# Side-chain changes in a minibinder against a RelE/ParE family toxin

The target was a bacterial RelE/ParE family toxin from a type II toxin-antitoxin system. Its binding site combined a largely hydrophobic helix face with the N-terminus, neighbouring strands and loops bearing charged residues.

Target sequence: MTLPGTARVEAAPNFLANLEGAHAFFVLQDADTAAARLAKLKSELREMVAILSWSPGSGRPARFMGTKSAQTRLKTAAVEQLAEQAGLPSLREYVIDRHIVLYAHSDNTVVLLAIKHQRQLIYAADTLPNTD

Starting minibinder, 67 residues: NEEEEIIEFIQLLFKQFLNTKKKLIEKIEKGDDDDEEEIENLEYNLKQLILPLIKAFYLYKKIIESQ

Computed backbone of the complex, before any changes:
Amino acid sequence: MTLPGTARVEAAPNFLANLEGAHAFFVLQDADTAAARLAKLKSELREMVAILSWSPGSGRPARFMGTKSAQTRLKTAAVEQLAEQAGLPSLREYVIDRHIVLYAHSDNTVVLLAIKHQRQLIYAADTLPNTD
Amino acid sequence: NEEEEIIEFIQLLFKQFLNTKKKLIEKIEKGDDDDEEEIENLEYNLKQLILPLIKAFYLYKKIIESQ
Repeated sequence: MTLPGTARVEAAPNFLANLEGAHAFFVLQDADTAAARLAKLKSELREMVAILSWSPGSGRPARFMGTKSAQTRLKTAAVEQLAEQAGLPSLREYVIDRHIVLYAHSDNTVVLLAIKHQRQLIYAADTLPNTD
Repeated sequence: NEEEEIIEFIQLLFKQFLNTKKKLIEKIEKGDDDDEEEIENLEYNLKQLILPLIKAFYLYKKIIESQ
């Protein structure tokens, strides 16, 4: 994208791991269609990247930030650490077909943090520093 | 060029908007209350495209006015 005023978009390691997890899940469901499903997801992600680069604030505010359920808050602690590690002022979700992407952003930077299927309650956060 | 790039981007946004609107209408017309979350997500897909579209039209207008 060469349009003026675009933000830089990066993918955090956790987002890439989540994407590999989605591929593994597609294989488990139906190995014959998994490659096509992943290609479709990647195409949707490229379109999302173009939109977020153009307009980082397009996504909705992250929903888990507003939840009061004690169980949900415990399960999202690792995701909150990812958001804090990004060090950016805004945390949002971008909805695509069957998936939801968590990202942090400023006016000129977007960091993709996680991706989940819409039916999943929580994002998977594989935070490598946790050796306990 | 810049004008061609913004037109192509507007077309991308509009195509996504129409596709999402079609999915939302089909879900509502099916009348299945099975998944309020899916309808809510589709509505948010439409909302996600509004600000980018406005910003893109504004840039297009500026380009045309500068010619």

In the starting design, binder helix 1 lay against target L3, E47, I51 and W54, while helix 2 ran from target R60 and V95 to W54. All structures were computed, so every effect on binding is a prediction and not a measurement. Each mutant was made from, and compared with, the best design so far, called the baseline.

## K23 to R, Y44 to W

The first mutant combined K to R at position 23 with Y to W at position 44. It improved predicted binding and became the baseline. In helix 1, R23 kept the salt bridge to target D97. In helix 2, Y44 had rested on target R60, and the larger W44 also reached V95. The broader ring may have helped, but neither change was tested alone.

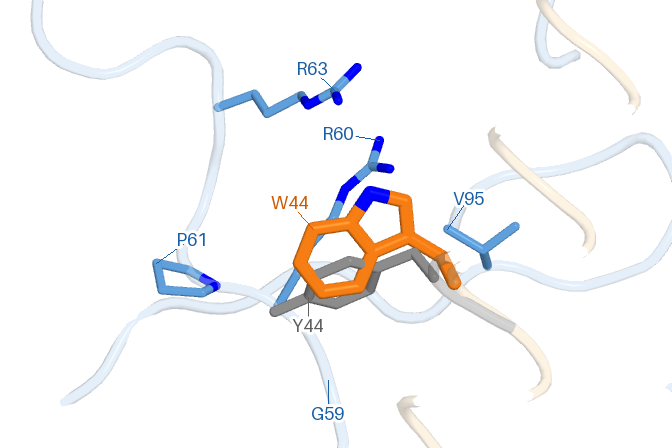
Y to W at position 44 near target R60 and V95, with the old side chain gray, the new one orange and target residues blue. The close-ups each come from a single predicted structure, whose polar contacts are dashed; the text counts only contacts that most of the models share.

## L59 to F

Once L to F at position 59 was made, the predicted interaction strengthened, and the change was kept. Late in helix 2, leucine had touched target P4 and W54. Phenylalanine added target L3, which binder F9 gave up. An aromatic ring probably covered this hydrophobic patch more fully.

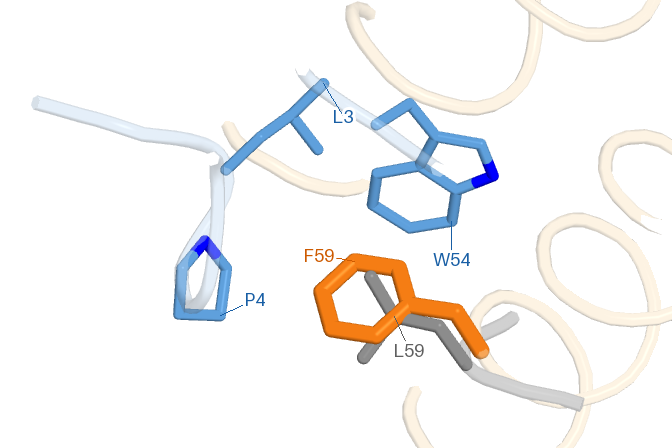
L to F at position 59, with target L3, P4 and W54.

## N45 to K

The mutant with N to K at position 45 had stronger predicted binding and became the baseline. Asparagine had packed against target V95 and hydrogen-bonded to its backbone, whereas lysine only grazed V95 and D97. These contacts did not explain the gain, although attraction to the acidic D97 was possible.

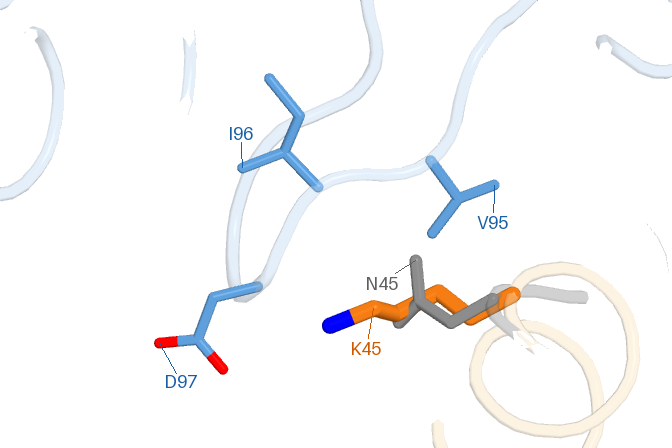
N to K at position 45, with target V95, I96 and D97.

## E5 to D, K45 to A, A56 to Y

Next came E to D at position 5, K to A at position 45 and A to Y at position 56. Together they hurt predicted binding. The shorter D5 lost the hydrogen bonds to target T2, and A45 rested on target V95. Y56 added contacts with target L3 and the W54 backbone, but binder F9 lost target M1 and A50. The bulky tyrosine may have disturbed nearby packing, though its effect was not isolated.

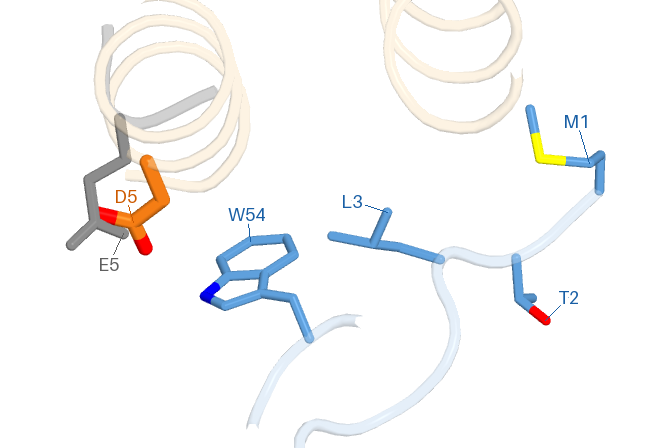
E to D at position 5, with target M1, T2, L3 and W54.

## L49 to I, L51 to D, P52 to Q

Once L to I at position 49, L to D at position 51 and P to Q at position 52 were made, the predicted interaction was severely undermined. Both leucines had been marginal contacts, and their replacements made no stable ones. Binder P52 had fitted against target I51, S55 and S58, with a backbone hydrogen bond to W54. Q52 only packed against target W54 and S55, and the binder shifted.

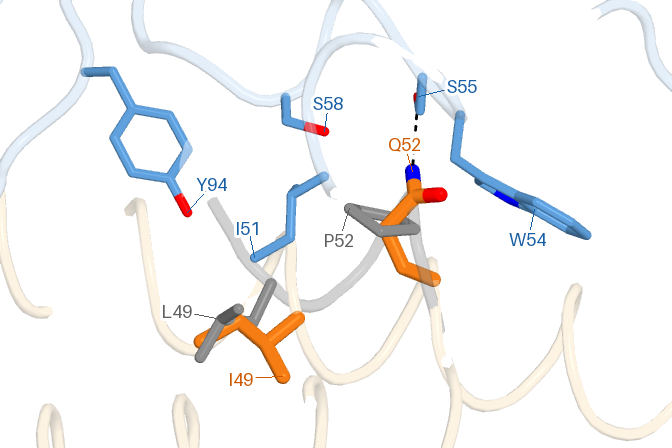
P to Q at position 52 and L to I at position 49, with target I51, W54, S55, S58 and Y94.

## N41 to T, L49 to W, K55 to P

The mutant with N to T at position 41, L to W at position 49 and K to P at position 55 was predicted to bind far more weakly than the baseline. T41 lost the hydrogen bond to target Q118, and P55 lost the one to the target W54 backbone, although W49 gained packing on target I51. A new proline may also have distorted helix 2.

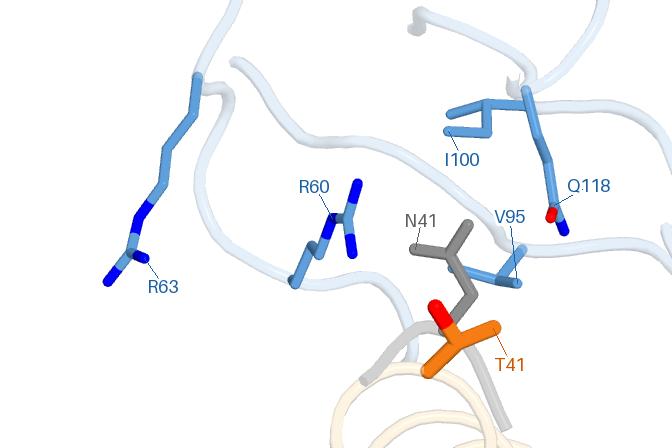
N to T at position 41, with target R60, V95 and Q118.

## I6 to M, F9 to D, Q16 to Y

Helix 1 then received I to M at position 6, F to D at position 9 and Q to Y at position 16. This greatly hurt predicted binding, and the binder could not be placed reliably. In the baseline, I6 and F9 covered the hydrophobic surface around target W54, and Q16 hydrogen-bonded to target E47. Burying a charged aspartate on that surface would probably be costly.

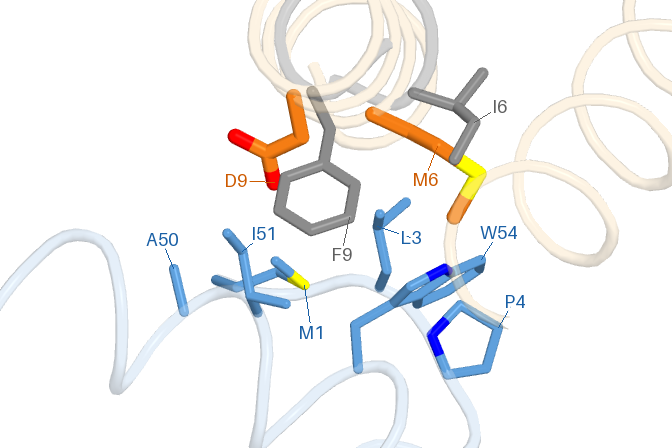
F to D at position 9 and I to M at position 6, overlaid on the earlier pose beside target L3, A50, I51 and W54.

## P52 to L

With P to L at position 52, the predicted interaction weakened. Leucine retained only target S55, losing I51, S58 and the hydrogen bond to W54. The binder shifted, and its E5 and I6 lost contacts with the target's N-terminus. The compact proline ring apparently suited this close approach better than a longer side chain.

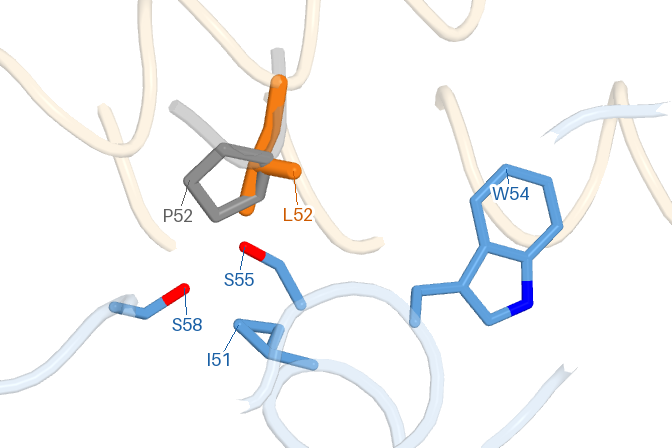
P to L at position 52, with target I51, W54, S55 and S58.

## K27 to Y

For the mutant with K to Y at position 27, predicted binding was on par with the baseline, which was retained. Lysine had made no stable contact and tyrosine only brushed target R98, suggesting that this helix 1 position was peripheral.

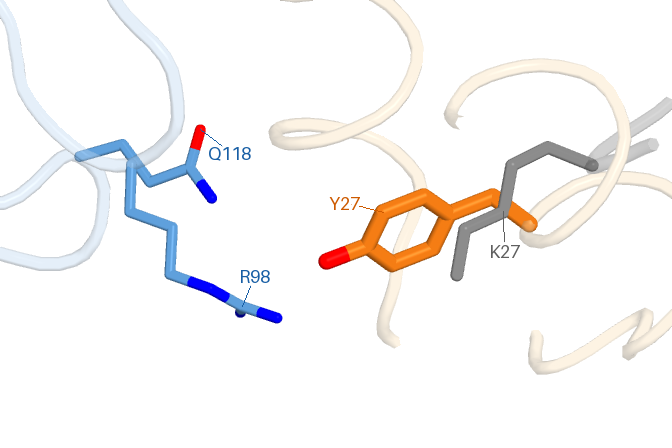
K to Y at position 27, with target R98 and Q118.

## E37 to Q, Q48 to L, K55 to V

Another mutant combined E to Q at position 37, Q to L at position 48 and K to V at position 55. It sharply reduced predicted binding. Position 37 remained marginal. Binder Q48 and K55 had hydrogen-bonded to the backbones of target V95 and W54, respectively. Their nonpolar replacements still touched the target but could not form those bonds, a plausible source of the loss.

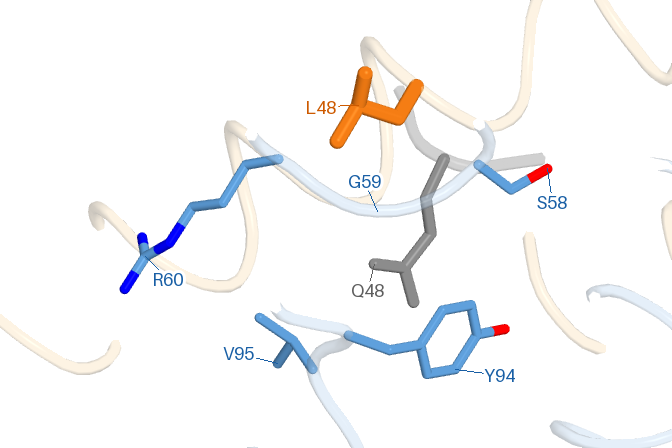
Q to L at position 48, with target S58, G59, R60, Y94 and V95.

## F59 to I

Once F to I at position 59 was made, the predicted interaction was greatly weakened. Isoleucine kept target W54 but lost L3 and P4. Its shorter, beta-branched side chain apparently could not span the patch, despite being hydrophobic.

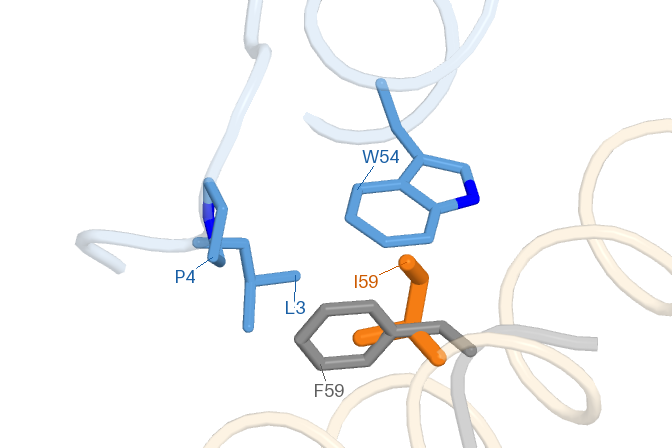
F to I at position 59, with target L3, P4 and W54.

## F9 to H

The mutant with F to H at position 9 had far weaker predicted binding than the baseline. Histidine still met target A50 and W54 but lost M1 and I51. Its polar ring was probably a poor match for this nonpolar surface.

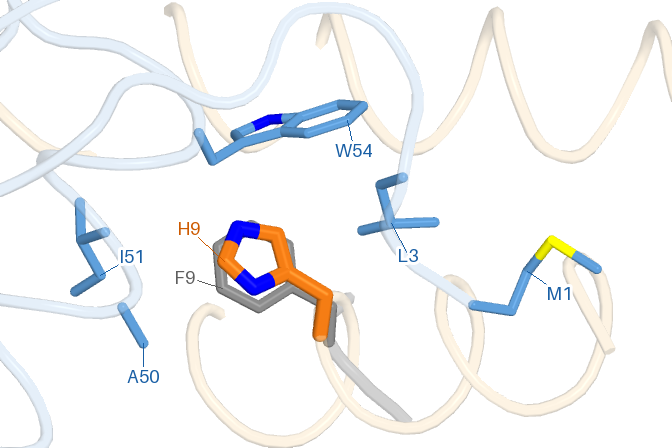
F to H at position 9, with target M1, A50, I51 and W54.

## F59 to L

The reversion F to L at position 59 followed. It hurt predicted binding, though less than isoleucine had. Leucine held target P4 and W54 and lost only L3, supporting the inference that reach across the patch mattered.

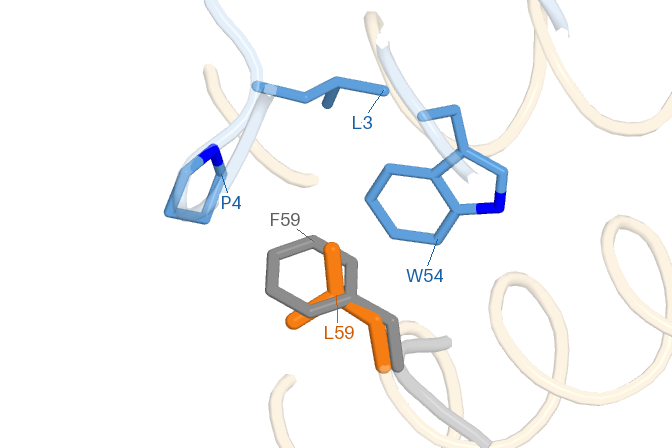
F to L at position 59, with target L3, P4 and W54.

## Q48 to E

After Q to E at position 48, the predicted interaction was essentially preserved, and the baseline stood. Glutamate, similar in shape to glutamine, kept the packing on target Y94 and V95 and the hydrogen bond to the V95 backbone. Shape and hydrogen bonding seemed to matter more here than charge.

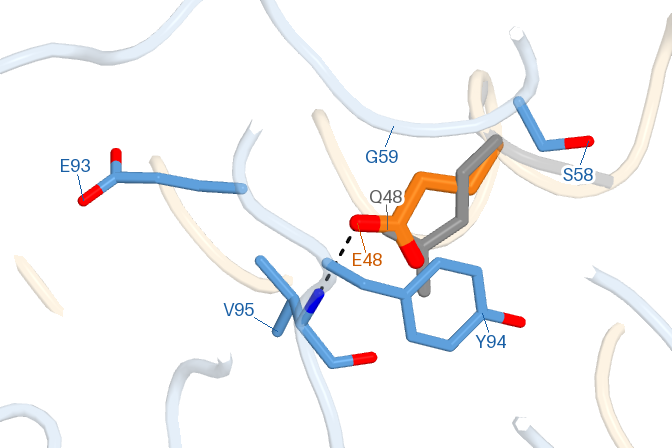
Q to E at position 48, with target E93, Y94 and V95.

## F9 to E, Q16 to E

The mutant with F to E at position 9 and Q to E at position 16 was predicted to bind far more weakly, and no dependable binding arrangement emerged. In the baseline geometry, E9 would put a charge against target I51 and W54, while E16 would face the like-charged target E47. Either could have contributed.

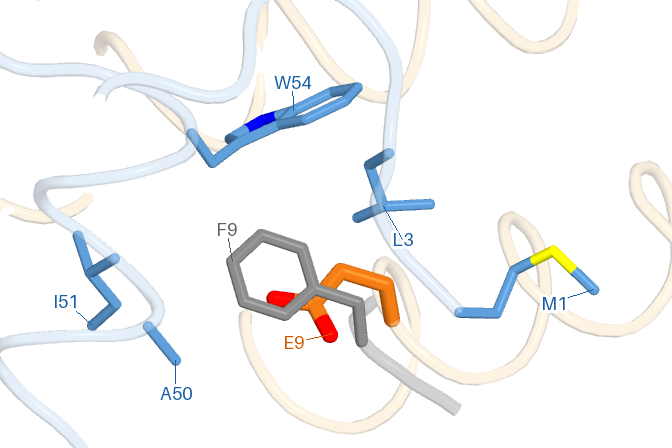
F to E at position 9, with target M1, L3, A50, I51 and W54.

## E40 to A, L51 to R, F59 to V

Helix 2 then received E to A at position 40, L to R at position 51 and F to V at position 59. Predicted binding fell steeply. A40 lost the salt bridge to target R63, R51 stayed marginal, and V59 reached only target W54. The result fitted the earlier losses with smaller residues at position 59, although the missing salt bridge may also have counted.

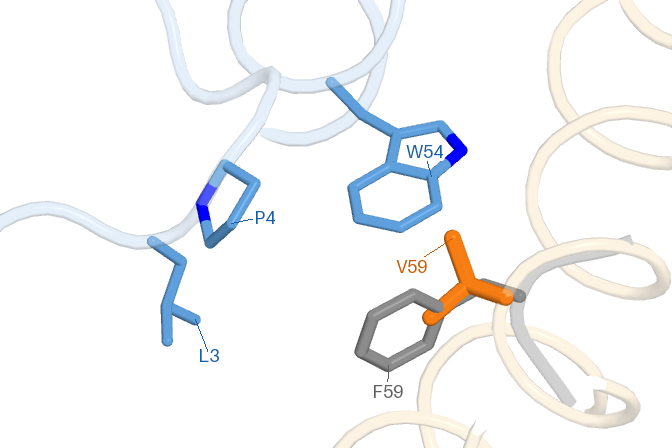
F to V at position 59, with target L3, P4 and W54.

## Q16 to Y, W44 to D, Q48 to I

Once Q to Y at position 16, W to D at position 44 and Q to I at position 48 were made, the predicted interaction was undermined. Y16 and I48 gained packing but lost the hydrogen bonds to target E47 and V95, respectively. D44 replaced ring packing on target R60 with a salt bridge. The new contacts apparently did not compensate for those removed.

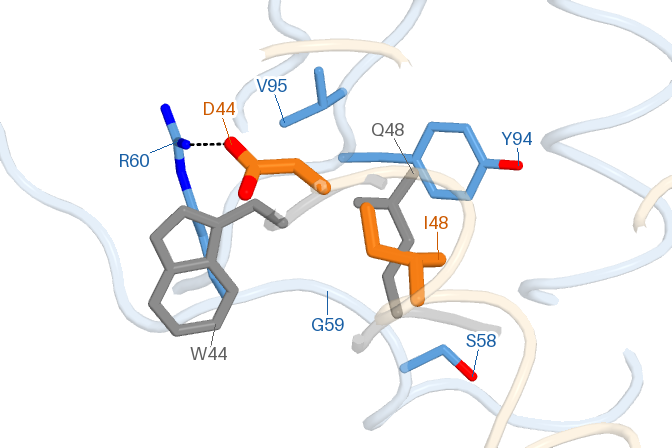
Q to I at position 48 and W to D at position 44, with target S58, G59, R60, Y94 and V95.

## E5 to D, F9 to L, N41 to K

The mutant with E to D at position 5, F to L at position 9 and N to K at position 41 had stronger predicted binding and became the baseline. D5 lost the hydrogen bonds to target T2, and L9 stayed hydrophobic but touched only target W54. The longer K41 kept asparagine's contacts with target V95 and Q118, adding packing on Q118 and a hydrogen bond to the D97 backbone. That reach may have helped, but no mutant isolated it.

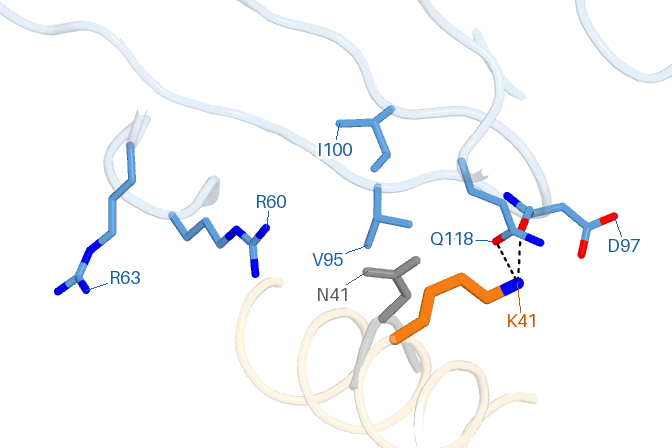
N to K at position 41, with target V95, D97 and Q118.

## The resulting design and the target's preferences

That mutant was the best overall, with far better predicted binding than the starting design. It carried the new residues D5, L9, R23, K41, W44, K45 and F59.

Final sequence: NEEEDIIELIQLLFKQFLNTKKRLIEKIEKGDDDDEEEIEKLEWKLKQLILPLIKAFYFYKKIIESQ

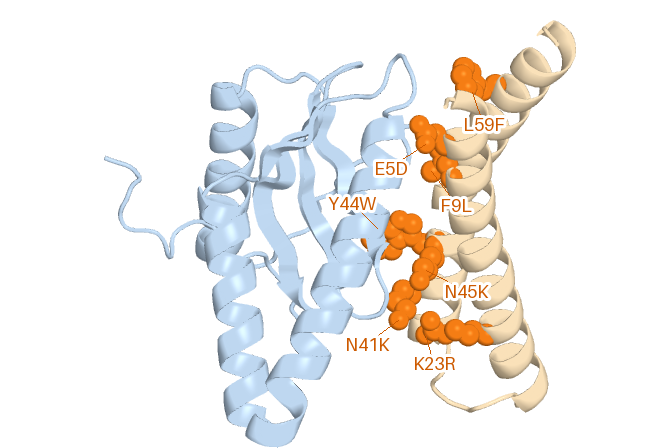
The final complex, with the target pale blue, the binder pale orange and side chains that differ from the start as orange spheres.

The predictions favored hydrophobic cover over target L3, P4, I51 and W54, supplied by binder positions 6, 9, 12, 13, 52, 56 and 59. Phenylalanine was preferred over smaller aliphatic residues at position 59, and compact proline at position 52. Position 9 accommodated phenylalanine or, alongside other changes, leucine.

Around target V95, the favored designs had tryptophan at position 44, lysines at positions 41 and 45, and a hydrogen-bonding side chain at position 48, where glutamine and glutamate performed alike. Binder Q16, R23 and K55 supplied polar contacts to target E47, D97 and the W54 backbone, respectively.

The predictions disfavored polar or charged residues at position 9, beta-branched residues at position 59 and longer side chains at position 52. Mutants that removed the hydrogen bonds from positions 48 or 55 to the target backbone also fared poorly, although that evidence came only from combined changes.